The target is a type II toxin-antitoxin system VapC family toxin from Cyanophyceae.

Target sequence: MNGSVYIETSIFGHLTARPTDNLIVAANIKITQDWWNEHSSSFTLYASEIVEDEAAKGDPIIAAQRLNLLQSLMLLELTEDAFELSQAFLTQSNLPLKASNDALHMALATVYNLDYLLTWNCKHMANAQIHGSSGIVMQIINLK

Starting antibody Fv, numbered sequentially along each chain: VH: QVQLVQSGGGVVQPGRSLKLSCLASGYDITSDPMNWVKQRPGRGLEWIGRIRPRTGSTHYNQDFKDRFTISRDKSKNTLYLQMNSLRPEDTAVYYCARRRANALDDWGQGTLVTVSS VL: DIQMTQSPSTLSASVGDRVTITCKASENIDDDLSWYQQKPGKAPKLLIYGANYLQTGVPSRFSGSGSGTDFTLTISSLQPDDFATYYCGQDNYRYGTFGQGTKVEVK

This is the structural model for those sequences.
């Protein structure tokens, strides 16, 4: 096993996305599917109660597809330590209030000492130190 | 045909304990977050807490977390609320409810608890 | 804690009226707002989830709108069955909160 990976909600969005004529979106969907099919079995995969709640939102039919994929993953509990750490992240990083779930994802992966975070949400999660990233790139974030 | 059937209410003295039951039929109570909600007579709704489906982790309104405990028995498909150190302000109807898509989409009929000396 | 404030507390209306109830959250809750109807002696009933999705079996005269902090429940043409108390609710990953309720009563 190549370590532990926290799978953030946007990954399930891309895995269940419908085909599109937008070439950039189609490529991102393809990259996500290829990683999932070719590499995910090499890792221990985790999601969380926050991912479960986010995956349940929106149109019930579409949400059911995301929740079905989530069934194969172990879910991390939202602990008090993770919540407190997420609040520290929001304060230190000056993230907007609407980024509070993003802070929770990062805090959960950190508190449980996971090796990687896999996400398409690169603006808020992948690197708060990098200015002006306008592209959305799937990232495996080394948490060590 | 999802149903939540509640039982276990009654009249108790202050300082005593009571355990409420919520029996589910038509689905497995470990499939969705299950919640308890309090409503004092003539008052609004107040969330007590929930138990999460897969982890079994519990989350509580701060006002209740020291006195109330949510649990379940999968083999009986039953949700419980253990209420300790009851006070007169705990006099209320108590509802169990299923959470789906971040809303409480199925509710039990309610159980009256009266705390009086 | 996220506070939910409904307006008005009480509303007198006649059958056929358009009824509007508002709910304001003290913090951004995106679209994670639900609306419930409760009649005396009965459990609450979910009407709207995700701010604007109609629950199965709820008449189409009910609609929801809004996002962020300001939300609205609208009954396009009030029917006799619609005299009840209405609650908004939010649920974040730690706790839920409800508005104080809006009683819709016969004028």

All structures and outcomes described here come from a structure prediction model, and none has been measured.

We begin with VH arginine 52 to serine, in CDR-H2. The substitution is predicted to be neutral. Arginine forms salt bridges with the target's Glu49, Glu52 and Asp53, whereas the short serine keeps only a hydrogen bond to Glu49. Nearby, VL Tyr93 trades its contact with target Asn101 for one with Glu49. Exposed salt bridges compete with water, so these may be worth less than they appear. The starting sequence remains the working design.

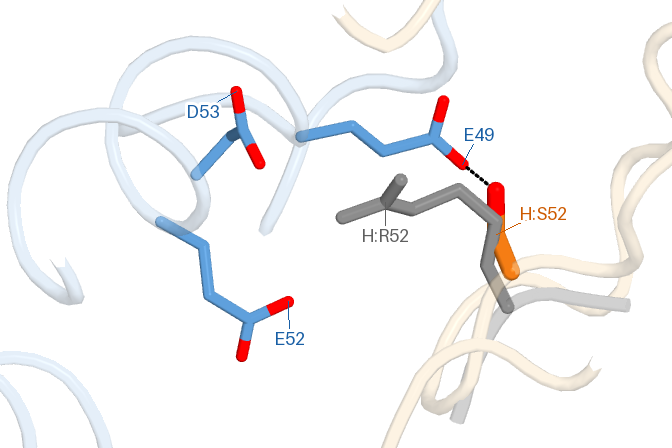
VH arginine 52 to serine beside target Glu49, Glu52 and Asp53, with the old side chain gray, the new one orange and target residues blue. In every panel, a dashed line is a polar contact in that particular model; only those that persist from model to model count as bonds in the text.

Next comes VL tyrosine 93 to histidine, in CDR-L3, and predicted binding is stronger. Both rings lie against the target's Ile50 and Asp53 and hydrogen-bond to its Asn101, but histidine exchanges a hydrogen bond with Lys57 for one with Asp53. A compact ring that can both donate and accept hydrogen bonds plausibly suits this partly polar site. VL Arg94 also gains contacts with target Glu80 and the Leu78 backbone, while VH Arg52 loses its bridge to target Glu52. VL His93 enters the working design.

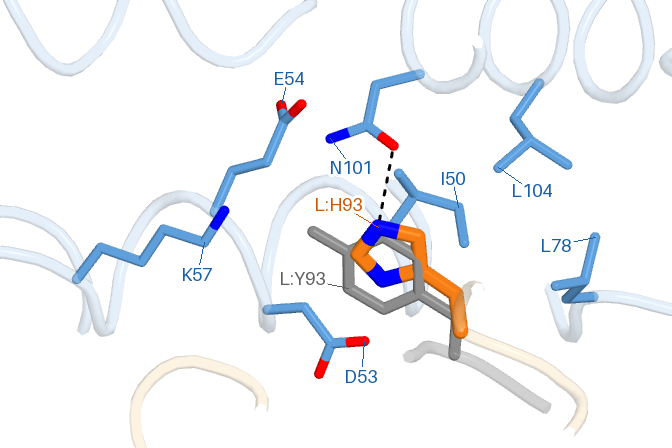
VL tyrosine 93 to histidine among target Ile50, Asp53, Lys57 and Asn101.

With VL aspartate 30 to glutamate, in CDR-L1, predicted binding is about the same. Aspartate only grazes the target loop around Lys98 and the adjoining Ser100 and Asn101. Glutamate carries the same charge a little farther and hydrogen-bonds to Ser100. A bond at the rim may barely repay the cost of ordering a longer side chain, and aspartate stays.

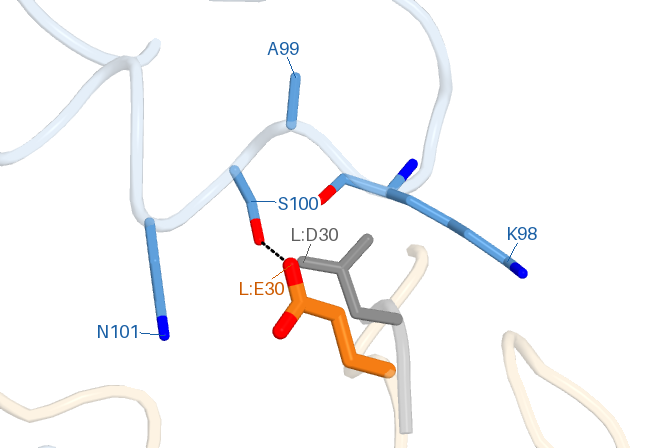
VL aspartate 30 to glutamate near target Lys98, Ser100 and Asn101.

VH arginine 52 to tyrosine, combined with VL histidine 93 to tyrosine, is disfavored by the calculation. VH Tyr52 rests against the target's Glu49 but cannot form arginine's salt bridges. VL Tyr93 meets target Ile50, Leu78 and Leu104, without histidine's hydrogen bonds to Asp53 and Asn101. Since histidine has already outperformed tyrosine here in a single substitution, the reversal probably contributes, although the share of VH Tyr52 is unknown. Neither is kept.

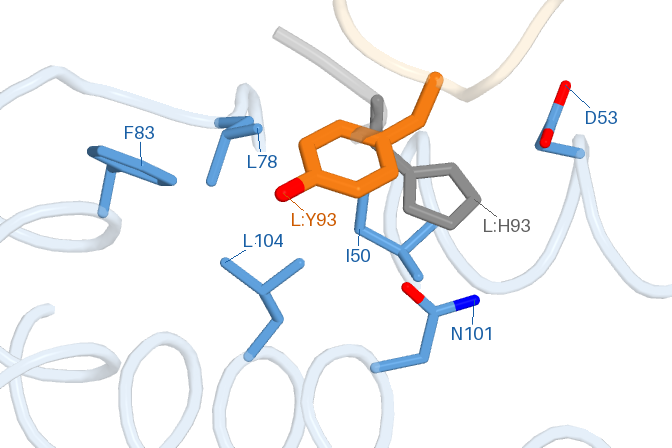
VL histidine 93 to tyrosine with target Ile50, Asp53, Leu78, Asn101 and Leu104.

Changing VL asparagine 92 to glutamate, in CDR-L3, brings neither a predicted gain nor a loss. Asparagine touches the target's Phe83, while glutamate finds no lasting partner. Elsewhere, VH Arg52 moves a salt bridge from target Glu49 to Glu52, and VL Arg94 loses its contacts with target Leu78 and Glu80. The asparagine's contact therefore seems dispensable, but the working design is unchanged.

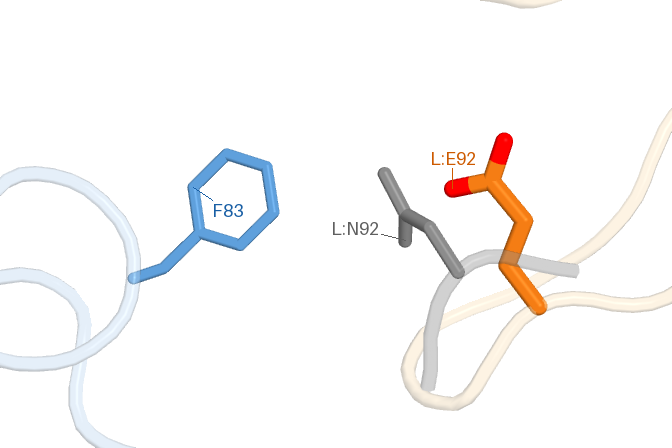
VL asparagine 92 to glutamate next to target Phe83.

Now consider VH arginine 52 to histidine together with VH asparagine 102 to aspartate, in CDR-H3. Predicted binding is weaker. VH His52 hydrogen-bonds to the target's Glu52, but the salt bridges to Glu49 and Asp53 are gone. VH Asp102 gains a bridge to target Lys57 while pressing its negative charge close to that of Asp53, and VL His93 loses its bond to target Asn101. Serine was tolerated at VH 52, which makes charge repulsion a reasonable suspect, though the effects cannot be separated. The pair is discarded.

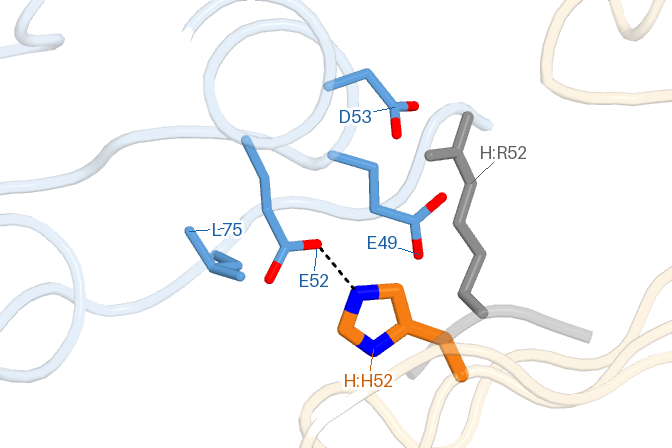
VH arginine 52 to histidine near target Glu49, Glu52 and Asp53.

Another variant joins VL aspartate 30 to tryptophan with VL arginine 94 to isoleucine, for a predicted loss. Tryptophan makes much more contact than aspartate, lying against the target's Leu90, Leu97 and Ser100 and bonding to the Leu97 backbone. In CDR-L3, isoleucine touches only target Leu78, giving up arginine's bond to that residue's backbone and its contact with Glu80 and Phe83. Uncovering that patch may outweigh whatever tryptophan adds, but either substitution could be responsible, and both are dropped.

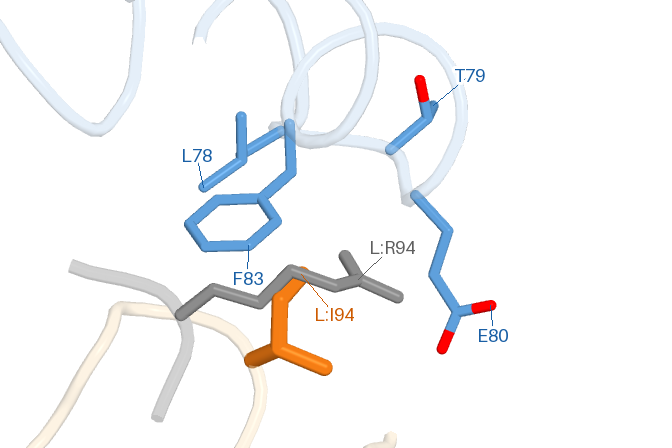
VL arginine 94 to isoleucine beside target Leu78, Glu80 and Phe83.

VH serine 57 to tyrosine, in CDR-H2, leaves predicted binding essentially unchanged. Tyrosine preserves the contact with the target's Glu77 but loses serine's hydrogen bond to Glu49, and VH Arg52 and Thr55 adjust their contacts. The position apparently has room for a ring without rewarding it. Serine is retained.

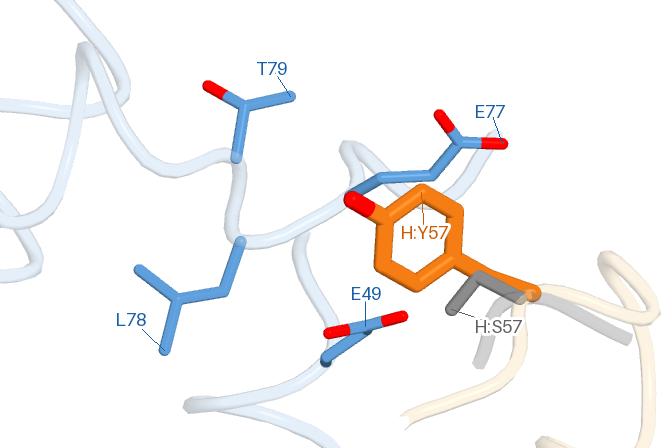
VH serine 57 to tyrosine near target Glu49 and Glu77.

VL arginine 94 to tyrosine is favored by the calculation. Arginine's hydrogen bond to the target's Leu78 backbone disappears, but the ring lies against Leu78, Glu80 and Phe83 together. A broad, fairly rigid aromatic side chain probably covers this partly hydrophobic patch better than flexible arginine does, and it spans more than isoleucine did. The working design now carries VL His93 and Tyr94.

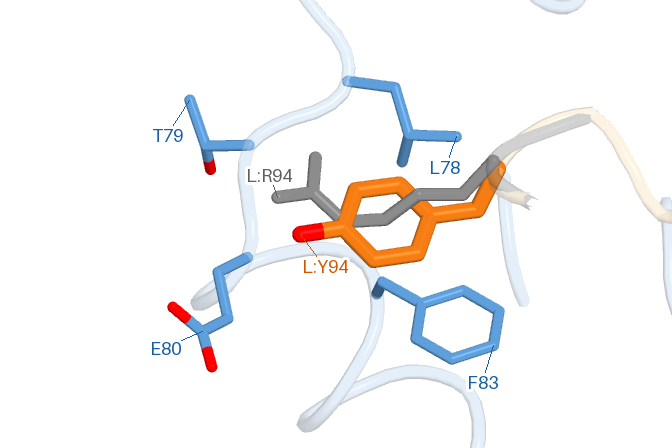
VL arginine 94 to tyrosine against target Leu78, Glu80 and Phe83.

For VL asparagine 28 to tyrosine, in CDR-L1, the predicted effect is neutral. Asparagine hydrogen-bonds to the backbone of the target's Lys98, whereas tyrosine leans on Leu97 and Lys98. The polar bond and the added surface contact seem to be of similar value, so asparagine remains.

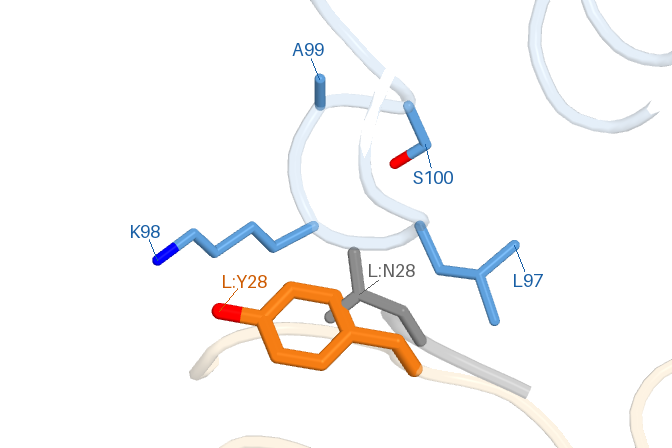
VL asparagine 28 to tyrosine at target Leu97 and Lys98.

Pairing VH serine 57 to valine with VL tyrosine 49 to glutamine gives a large predicted loss. Valine keeps neither serine's bond to the target's Glu49 nor its contact with Glu77. VL Tyr49 is a framework residue with no stable target contact, and glutamine merely brushes target Gly58. The whole binder shifts on the target: VH Arg54 loses its bonds to the target backbone at Leu70 and Leu73, and VH Thr55 loses its bond to Glu49. Branched valine might disturb CDR-H2, or the framework tyrosine might support neighboring loops, but the contacts do not reveal which substitution drives the shift. Neither goes forward.

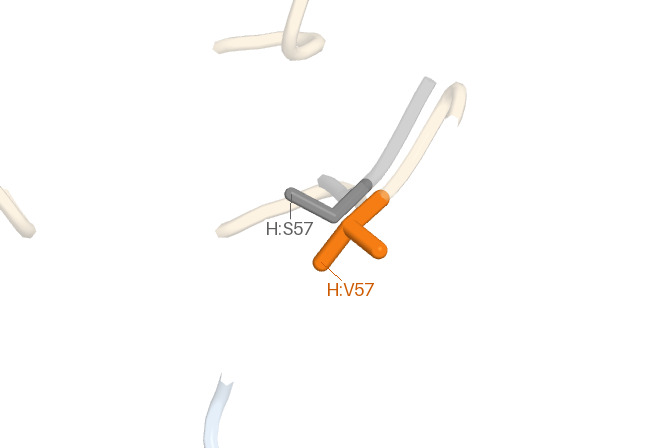
VH serine 57 to valine, with the old binder laid onto the new pose and no target residue close enough to be drawn.

VL glutamate 27 to lysine, in CDR-L1, is predicted to be neutral. Both side chains make only glancing contact with the target's Gln87. Tolerance of a full charge reversal suggests that this position faces mostly solvent. Glutamate stays.

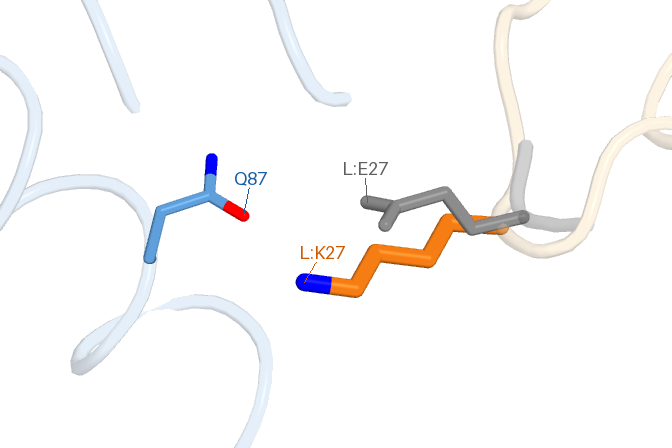
VL glutamate 27 to lysine near target Gln87.

In CDR-H3, VH alanine 101 to glycine accompanies VH asparagine 102 to leucine, and the result is a predicted gain. Alanine skims the target's Ala56 and Lys57, while glycine skims only Lys57. Leucine extends asparagine's contact with target Lys57 to include Asp53. It can plausibly lie along the carbon portions of these side chains without the repulsion that aspartate introduced, and glycine may help the loop settle. Neither is tested alone, so the credit belongs to the pair, and both join the working design.

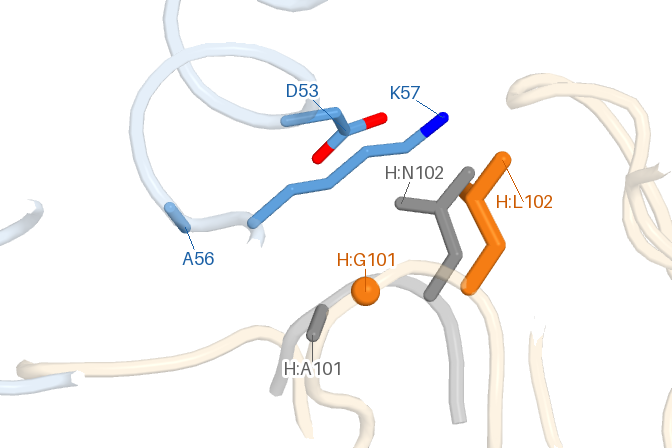
VH alanine 101 to glycine and asparagine 102 to leucine beside target Asp53, Ala56 and Lys57.

The combination of VH arginine 54 to tryptophan and VL tyrosine 95 to tryptophan is predicted to be deleterious. In CDR-H2, tryptophan rests on the target's Leu70, Gln71 and Leu75 but lacks arginine's hydrogen bonds to the Leu70 and Leu73 backbone. Arginine suits such sites because its guanidinium group can donate to neighboring carbonyls at once. In CDR-L3, the other tryptophan loses tyrosine's contact with target Phe83. Either loss could matter, and both original residues remain.

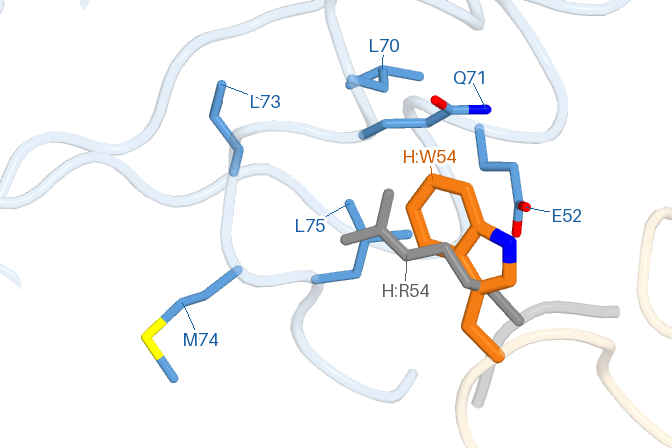
VH arginine 54 to tryptophan with target Leu70, Gln71, Leu73 and Leu75.

With VL tyrosine 94 to asparagine and VL tyrosine 95 to leucine, predicted binding is weaker. Asparagine still touches the target's Phe83 but no longer covers Leu78 or Glu80. Leucine makes no sustained contact, and VL Asn92 also leaves target Phe83. Removing both rings probably leaves this patch poorly covered, despite a new contact between VH His59 and target Leu78. Both tyrosines stay.

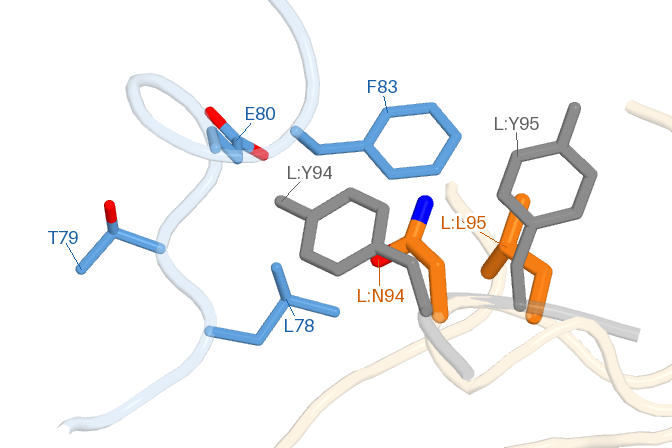
VL tyrosine 94 to asparagine and tyrosine 95 to leucine near target Leu78, Glu80 and Phe83.

The best design overall carries VL tyrosine 93 to histidine, VL arginine 94 to tyrosine, VH alanine 101 to glycine and VH asparagine 102 to leucine. Its predicted binding is much stronger than that of the starting design, and its interface is modelled with confidence.

Final sequence: VH: QVQLVQSGGGVVQPGRSLKLSCLASGYDITSDPMNWVKQRPGRGLEWIGRIRPRTGSTHYNQDFKDRFTISRDKSKNTLYLQMNSLRPEDTAVYYCARRRGLALDDWGQGTLVTVSS VL: DIQMTQSPSTLSASVGDRVTITCKASENIDDDLSWYQQKPGKAPKLLIYGANYLQTGVPSRFSGSGSGTDFTLTISSLQPDDFATYYCGQDNHYYGTFGQGTKVEVK

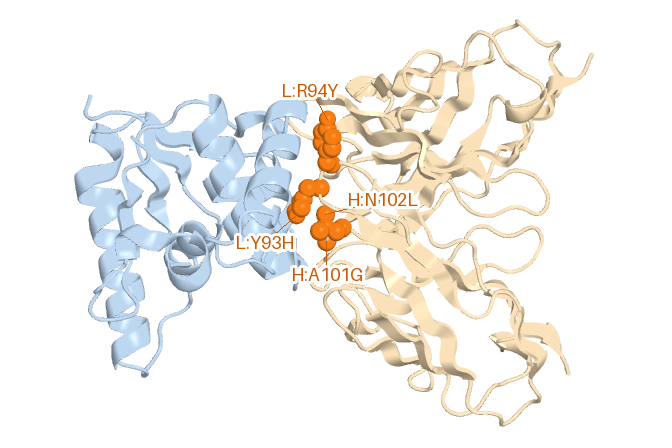
The whole final complex, with the target pale blue, the binder pale orange and the side chains that differ from the start as orange spheres.

For this target, the predictions most clearly favor a compact, hydrogen-bonding ring at VL 93, facing the target's Ile50, Asp53 and Asn101, and an aromatic ring at VL 94, covering its Leu78, Glu80 and Phe83. They also favor leucine at VH 102, together with glycine at VH 101, against target Asp53 and Lys57.

Around these positions, the best design keeps VH Arg54 bonded to the target backbone at Leu70 and Leu73, VH Thr55 and Ser57 bonded to target Glu49, and VL Tyr95 against target Phe83. VH Arg52 and Arg99 meet the target's acidic helix, and VL Asp32 pairs with target Lys57, although serine does about as well at VH 52. Single substitutions at VL 27, 28, 30 and 92 and at VH 57 make little predicted difference.

The calculation disfavors variants that put negative charge beside target Asp53, place a ring at VH 52, trade the backbone bonds of VH Arg54 for bulk, or shrink VL 94 and replace VL Tyr95. These warnings all come from paired substitutions, so individual blame is uncertain. The combination most clearly to avoid is valine at VH 57 with glutamine at VL 49, which shifts the modelled pose and gives the largest predicted loss.